# Editing an antibody against a thiamine-binding domain protein

The target is a thiamine-binding protein domain-containing protein, possibly just one domain of it. The binder is an antibody Fv with a heavy chain (HC) and a light chain (LC).

Target sequence: MNLRAEFTTEPFEGEGEPPSHAAIARDVLRESGLDPEFGPLGTAISGERGAVLAALSRVMERALDAGADRITMQVTVEDEPQDS

Starting design: VH: EVKLHQSGAELVNPGASVKISCKAPGYTFTNKYMEWVKQRPGHGLEWIGEIDTEDGETNYNEKFKDKATFTADTSSNTAYMQLSSLTSDDSAVYYCAKNAFQYWGQGTTVTVSS VL: DIELTQSPSSMYASLGERVTITCKASQDIYGALNWFQQKPGKSPKTLIYHAQLLMDGVPSRFSGSGSGQDYSLIISSLEFEDMGIYYCLQLESSPSTFGGGTKLELK

Backbone model:
Amino acid sequence: MNLRAEFTTEPFEGEGEPPSHAAIARDVLRESGLDPEFGPLGTAISGERGAVLAALSRVMERALDAGADRITMQVTVEDEPQDS
Amino acid sequence: EVKLHQSGAELVNPGASVKISCKAPGYTFTNKYMEWVKQRPGHGLEWIGEIDTEDGETNYNEKFKDKATFTADTSSNTAYMQLSSLTSDDSAVYYCAKNAFQYWGQGTTVTVSS
Amino acid sequence: DIELTQSPSSMYASLGERVTITCKASQDIYGALNWFQQKPGKSPKTLIYHAQLLMDGVPSRFSGSGSGQDYSLIISSLEFEDMGIYYCLQLESSPSTFGGGTKLELK
């Protein structure tokens, strides 16, 4: 089972440097064994169910510890190669 | 069993250099970093550093920054580690690892003789 | 640097016995921990990643648990082929660091 996760951490910085919680979330994902996609509307990861869930758990803990006060995520099941 | 393929054992003189290769399978890994690790008898394991095999960006353990140099050849899926100014302390088994240490090479033994 | 302390450094156990090996980190590593086995003269073989996820092909008698600073590798029923040295490895902070190892020998 493959999952896709998309998430944001708040508070946002609309322009300029990301908040420390967003930077830490990015760093966690770069070291996760997954290949994250970083964009202005949020961050996305895809992969095997266990790996995605473990990475999300670590992101939530690290971002909250770094001052995030809200984390929004959407997790979707992907059973075949993404074609959108 | 997925394995990375490393170059063969090296017997070298002090002060020389050696270049170790690590070839990844041609299929996609989800993590783009190749890790390098030193194992000495009785001294455990030490992380040497990593290289992004796509763009060549490197990150060295400060302990090894003047000893090791990483390169990669994307067309052949091969990463390299050069060790310079070899001393007896550099005698060890060296491993490459990929996908956040989920897959390991078979190791390359380097022996620095007199 | 994050220090990993494994316990015990060595042990003897009987076939079929439940074996527990521990790894304590000097700070929270948020589950960013791998367990690997190394047999004499052989390369490392990763058993567990993300503290609790089994690599493909690893027998289900192996499991990992823990959070924060305290992690365990468990072998529910020891088999002859489980002999070797077990290491933990943290990936939370650069440089990645390794435990000192636990040598597992059969009685």

The site spans a helical stretch from Arg26 to Glu31, a loop from Ser32 to Pro36, and another helical stretch from Gly50 to Asp65. Binder residues carry HC or LC and are numbered sequentially along each chain; unprefixed residues are the target's.

All structures and binding effects here come from computation, not experiment. Each variant is compared with its parent, the best design so far. The first parent is the starting design, which the model cannot place reliably on the target.

## HC T30N and LC L53N

What do asparagines in CDR-H1 and CDR-L2 do? Together they are predicted to diminish binding. Neither parent nor variant docks convincingly, so contacts offer no explanation, and the pair is dropped.

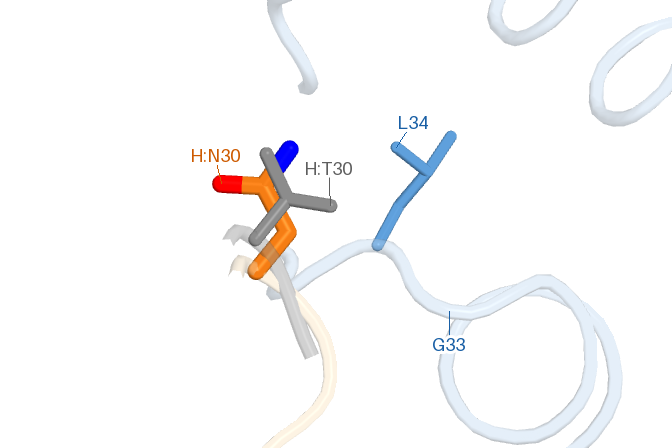
HC T30N near target Gly33 and Leu34, with the old side chain gray, the new one orange and target residues blue. Dashes in these pictures mark polar contacts in a single prediction; some don't hold up in repeat predictions, and the text doesn't count them.

## LC E92S

How does serine fare in place of this CDR-L3 glutamate? The variant is less likely to bind, by the model. A negative charge is gone, but with no dependable pose its role is unclear. LC Glu92 stays.

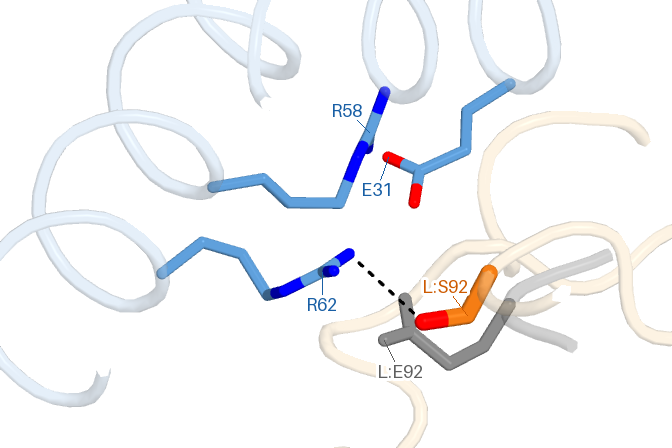
LC E92S with target Glu31, Arg58 and Arg62.

## HC Y33M

What if a CDR-H1 tyrosine becomes methionine? This is predicted to boost binding. A credible pose emerges, with HC Met33 grazing Arg30 and Glu31. Perhaps the slimmer, flexible side chain fits where the ring did not. This variant becomes the parent.

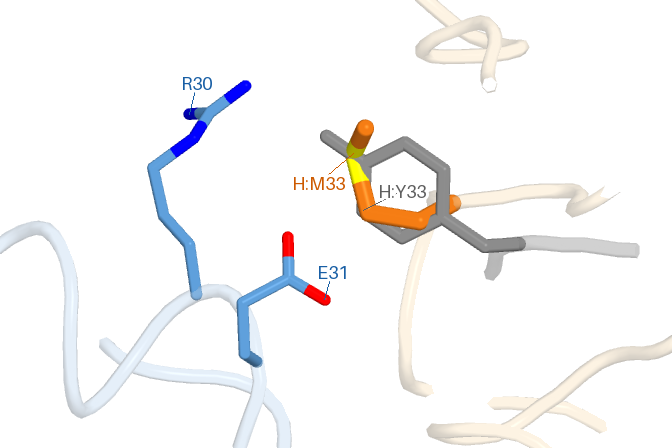
HC Y33M with target Arg30 and Glu31.

## HC M33H and LC Y30E

What follows from histidine at that position and glutamate in CDR-L1? The variant is far less likely to bind, by the model, and is set aside. In the parent, LC Tyr30 lies against Arg58, Glu61 and Arg62 and hydrogen-bonds to Asp65. The variant has no reliable pose. Glutamate might be repelled by Glu61 and Asp65, but either edit could be responsible.

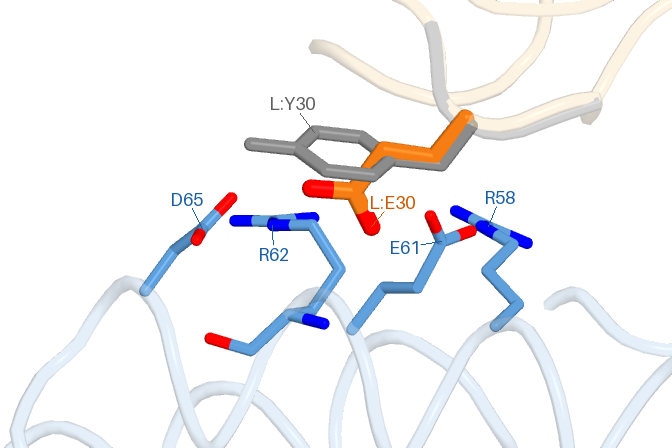
LC Y30E, laid onto the parent's pose, with target Arg58, Glu61, Arg62 and Asp65.

## LC Y30N

Can asparagine stand in for that tyrosine? This edit alone is predicted to diminish binding sharply, and the pose again becomes uncertain. Asparagine can hydrogen-bond, but probably lacks the surface and reach to cover the helix and meet Asp65. The tyrosine is retained.

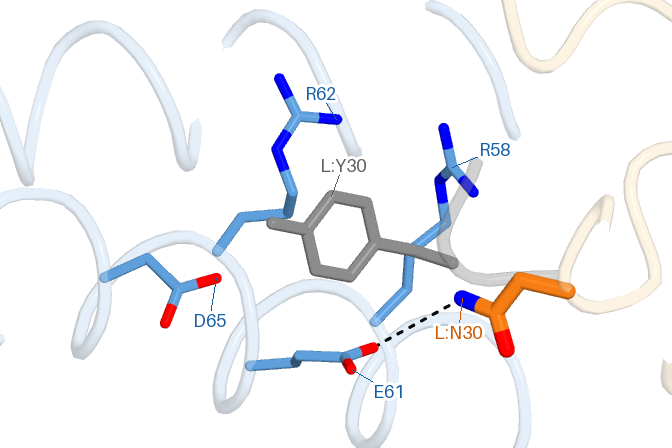
LC Y30N with target Arg58, Glu61, Arg62 and Asp65.

## HC E50K

What does reversing a charge in CDR-H2 do? It is predicted to boost binding greatly. HC Glu50 sat close to the like-charged Glu31, whereas lysine forms a salt bridge with it. HC Met33 also settles against Arg30. Turning repulsion into attraction likely explains the gain, and the edit is carried forward.

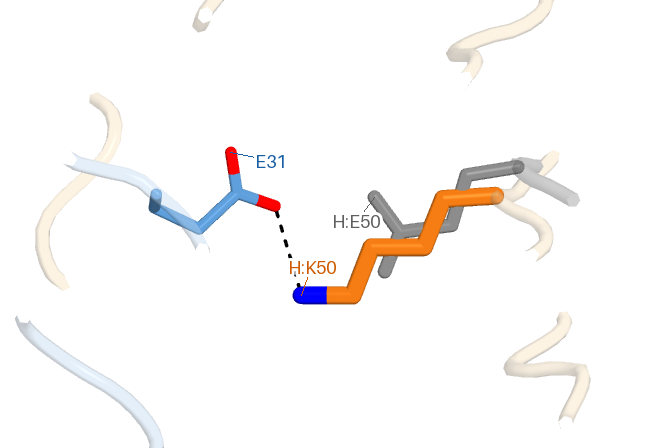
HC E50K with target Glu31.

## LC A32G and LC E92D

What happens when side chains shrink in both CDR-L1 and CDR-L3? The variant is more likely to bind, by the model. LC Ala32 packed against Arg58, which glycine only brushes. LC Asp92 keeps the glutamate's packing and salt bridge with Arg62, but not its bridge to Arg58.

Arg58 also loses LC Tyr30's packing and a hydrogen bond from the LC Leu91 backbone. It bonds instead to LC His50, which gains packing against Ser32 and Ala55. The smaller residues may allow this rearrangement, though neither can be credited alone. Both enter the parent.

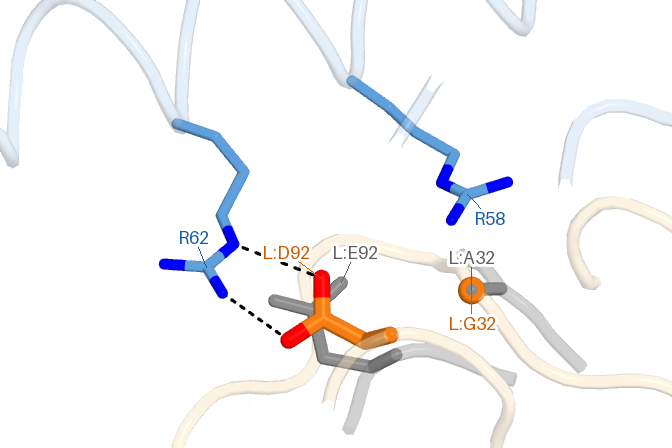
LC E92D and LC A32G with target Arg58 and Arg62.

## LC G32T and LC S93I

How do branched side chains fare in these same loops? The pair is predicted to diminish binding greatly and is discarded. LC Thr32 presses on Arg58, while LC Ile93, like the serine, hardly reaches Arg62. Packing is lost between LC His50 and Ala55, and between LC Asp92 and Arg62. Added bulk may shift the light chain, though the edits' effects are not separated.

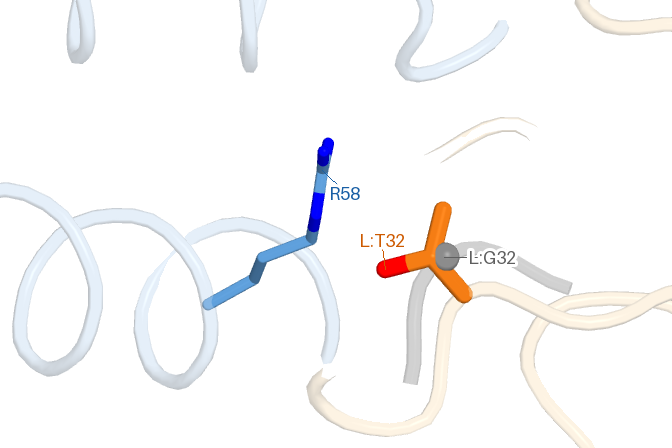
LC G32T with target Arg58.

## LC Y30T and LC D92Y

What if tyrosine leaves CDR-L1 and appears in CDR-L3? By the model, binding becomes far less likely. LC Thr30 keeps the contact with Glu61 but loses Arg62 and Asp65. LC Tyr92 packs against Arg62 and makes a backbone hydrogen bond to it, but cannot form the salt bridge. LC His50 leaves Ala55, and LC Leu91 leaves Glu31. Either edit may be costly, and neither is kept.

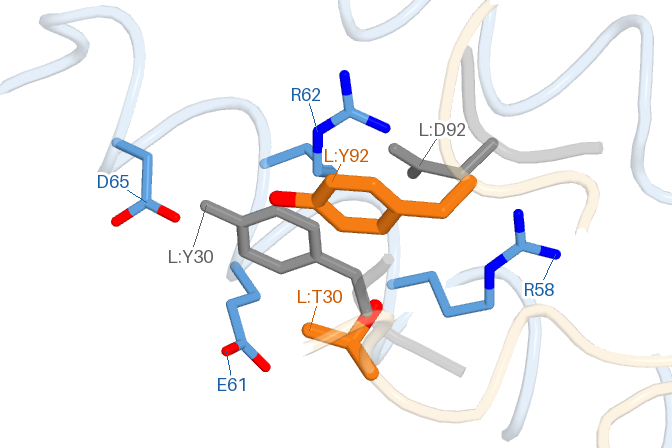
LC Y30T and LC D92Y with target Arg58, Glu61, Arg62 and Asp65.

## LC L53H and LC D92T

What about histidine in CDR-L2 with threonine in CDR-L3? A steep drop in binding is predicted, so the parent stands. The edits replace LC Leu53, which rested on Gly50, and the aspartate paired with Arg62. No trustworthy pose remains to show which matters more.

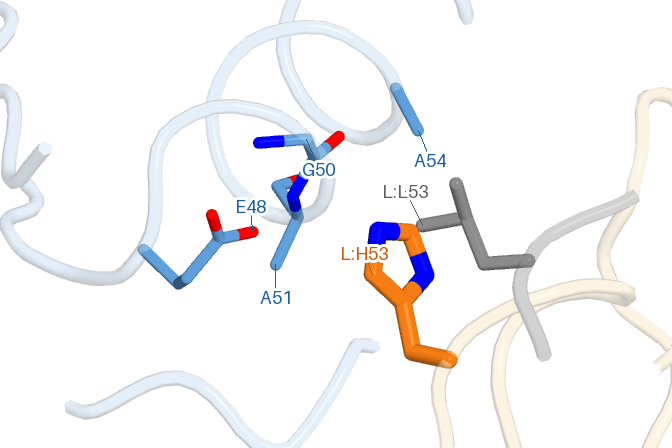
LC L53H with target Glu48, Gly50, Ala51 and Ala54.

## LC L91Y

How does an aromatic ring compare with this CDR-L3 leucine? It is predicted to diminish binding. Tyrosine still packs against Glu31, but HC Ala100 no longer does, and LC His50 loses its Ala55 contact and its hydrogen bond to Arg58. LC Asp92 gains a salt bridge to Arg58, yet the ring seems to unsettle its neighbors. Leucine stays.

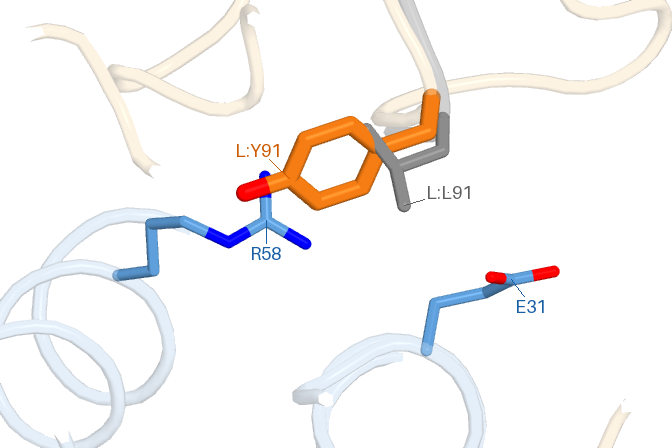
LC L91Y with target Glu31 and Arg58.

## LC L91K

And lysine at the same position? This variant is much less likely to bind, by the model, and is not kept. Salt bridges form from LC Lys91 to Glu31 and from LC Asp92 to Arg58. However, HC Met33 loses its packing on Arg30, HC Ala100 on Glu31, and LC His50 on Ala55. Glu31 already has HC Lys50 as a partner, so another charge may not repay the disturbed fit.

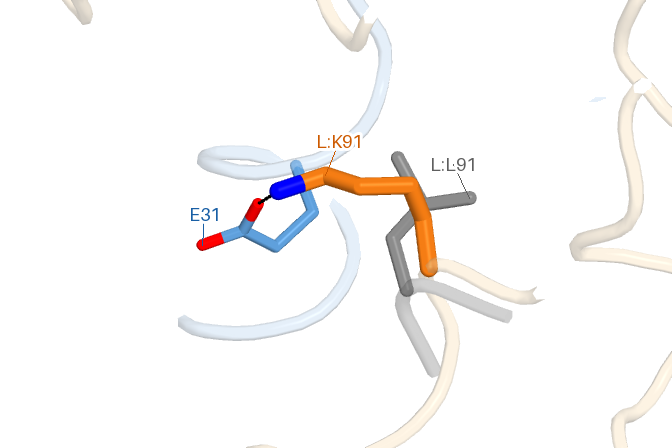
LC L91K with target Glu31.

## LC L53T

What does threonine do in place of the CDR-L2 leucine? The model predicts greatly diminished binding. Leucine reached Gly50, while threonine makes no lasting contact. LC His50 slips off Ala54 and Ala55, and its hydrogen bond moves from the backbone of Ser32 to that of Glu31. LC Asp92 again bridges to Arg58. Leucine, which is retained, probably steadies the loop by covering the helix surface that glycine leaves open.

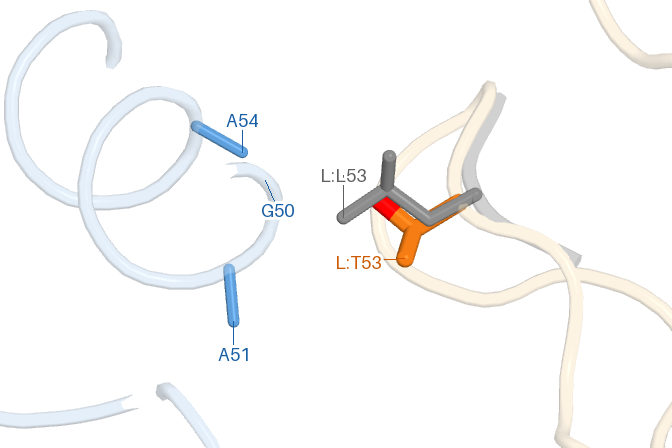
LC L53T with target Gly50, Ala51 and Ala54.

## LC G32N

What if the CDR-L1 glycine becomes asparagine? This is predicted to diminish binding severely. The new side chain packs against Arg58, but LC His50 loses its packing on Ala55 and Arg58, and LC Leu91 parts from Glu31. As with threonine, filling this space seems to displace more useful contacts. Glycine stays.

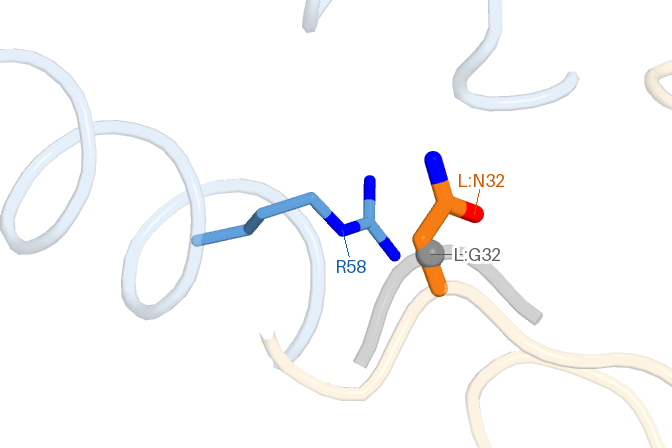
LC G32N with target Arg58.

## LC D92I

How does isoleucine compare with the CDR-L3 aspartate? The variant is less likely to bind, by the model. Isoleucine packs against Arg58 and Arg62, with a backbone hydrogen bond to the latter. Arg58 also gains backbone hydrogen bonds from LC Tyr30 and LC Gly31. These apparently do not offset losing the Arg62 salt bridge and LC His50's packing on Ala55 and Arg58. The edit is dropped.

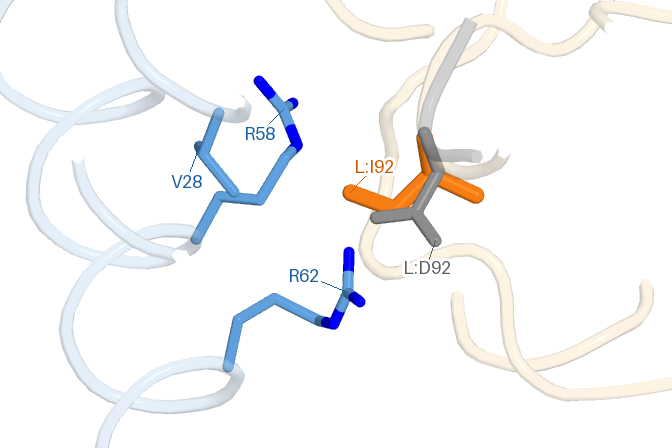
LC D92I with target Val28, Arg58 and Arg62.

## LC D92Y

What does tyrosine do here on its own? It is predicted to diminish binding greatly, so aspartate remains. LC Tyr92 trades the Arg62 salt bridge for a backbone hydrogen bond and also bonds to Asp65. LC Tyr30 loses both those partners, despite new hydrogen bonds elsewhere from HC Asn99 and the LC Leu91 backbone. Competition between the tyrosines may explain why this fares worse than isoleucine.

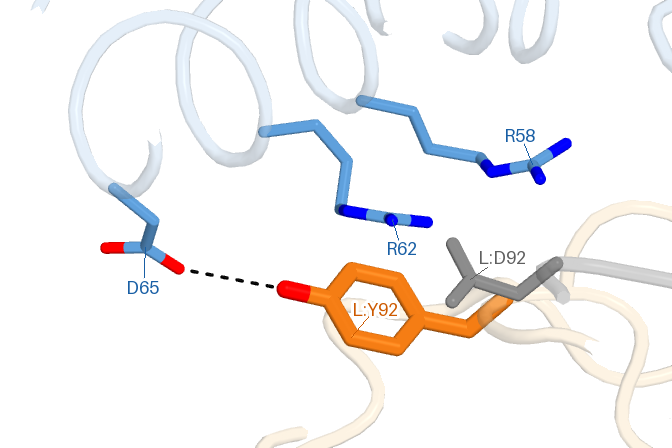
LC D92Y with target Arg58, Arg62 and Asp65.

## HC D52E

What comes of lengthening a CDR-H2 aspartate to glutamate? Predicted binding is about unchanged. HC Asp52 formed a salt bridge with Arg30, which glutamate only skims. The loss may be tolerated because the parent also pairs Arg30 with HC Glu57. The parent stands.

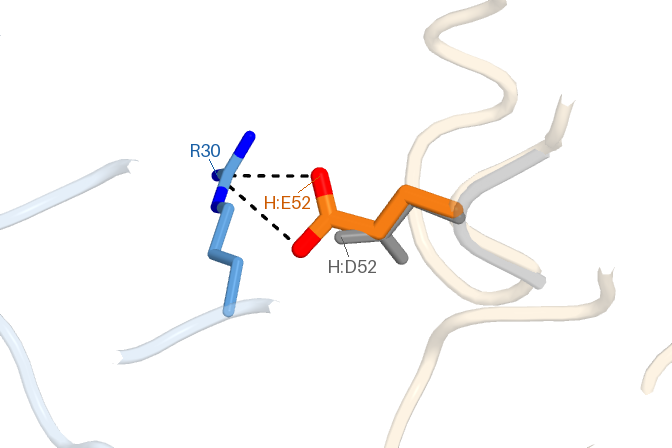
HC D52E with target Arg30.

## What this target wants from a binder

The best design carries HC Y33M, HC E50K, LC A32G and LC E92D. It is far more likely to bind than the start, by the model, though confidence in its interface is only moderate.

Final design: VH: EVKLHQSGAELVNPGASVKISCKAPGYTFTNKMMEWVKQRPGHGLEWIGKIDTEDGETNYNEKFKDKATFTADTSSNTAYMQLSSLTSDDSAVYYCAKNAFQYWGQGTTVTVSS VL: DIELTQSPSSMYASLGERVTITCKASQDIYGGLNWFQQKPGKSPKTLIYHAQLLMDGVPSRFSGSGSGQDYSLIISSLEFEDMGIYYCLQLDSSPSTFGGGTKLELK

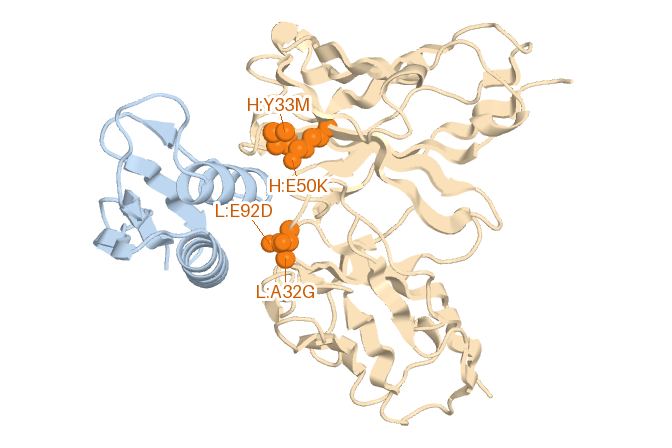
The final complex, with the target pale blue, the binder pale orange and side chains that differ from the start as orange spheres.

On the heavy chain, the predictions favor a positive HC Lys50 facing Glu31 and a flexible HC Met33 against Arg30. HC Asp52 and HC Glu57 pair with Arg30, and HC Lys32 with Asp35, though the HC Asp52 bridge appears dispensable.

On the light chain, they favor an aromatic LC Tyr30 reaching Glu61, Arg62 and Asp65, and an acidic LC Asp92 at Arg62. Nonpolar leucines suit LC 53, over Gly50, and LC 91, against Glu31. Glycine at LC 32 seems to leave room for LC His50 to lie against Ala54, Ala55 and Arg58.

The predictions disfavor an acid at HC 50, small polar replacements at LC 30 or LC 53, added bulk at LC 32, tyrosine or lysine at LC 91, and uncharged residues at LC 92. A new salt bridge or hydrogen bond is a poor trade in these models when it disrupts the packing around it.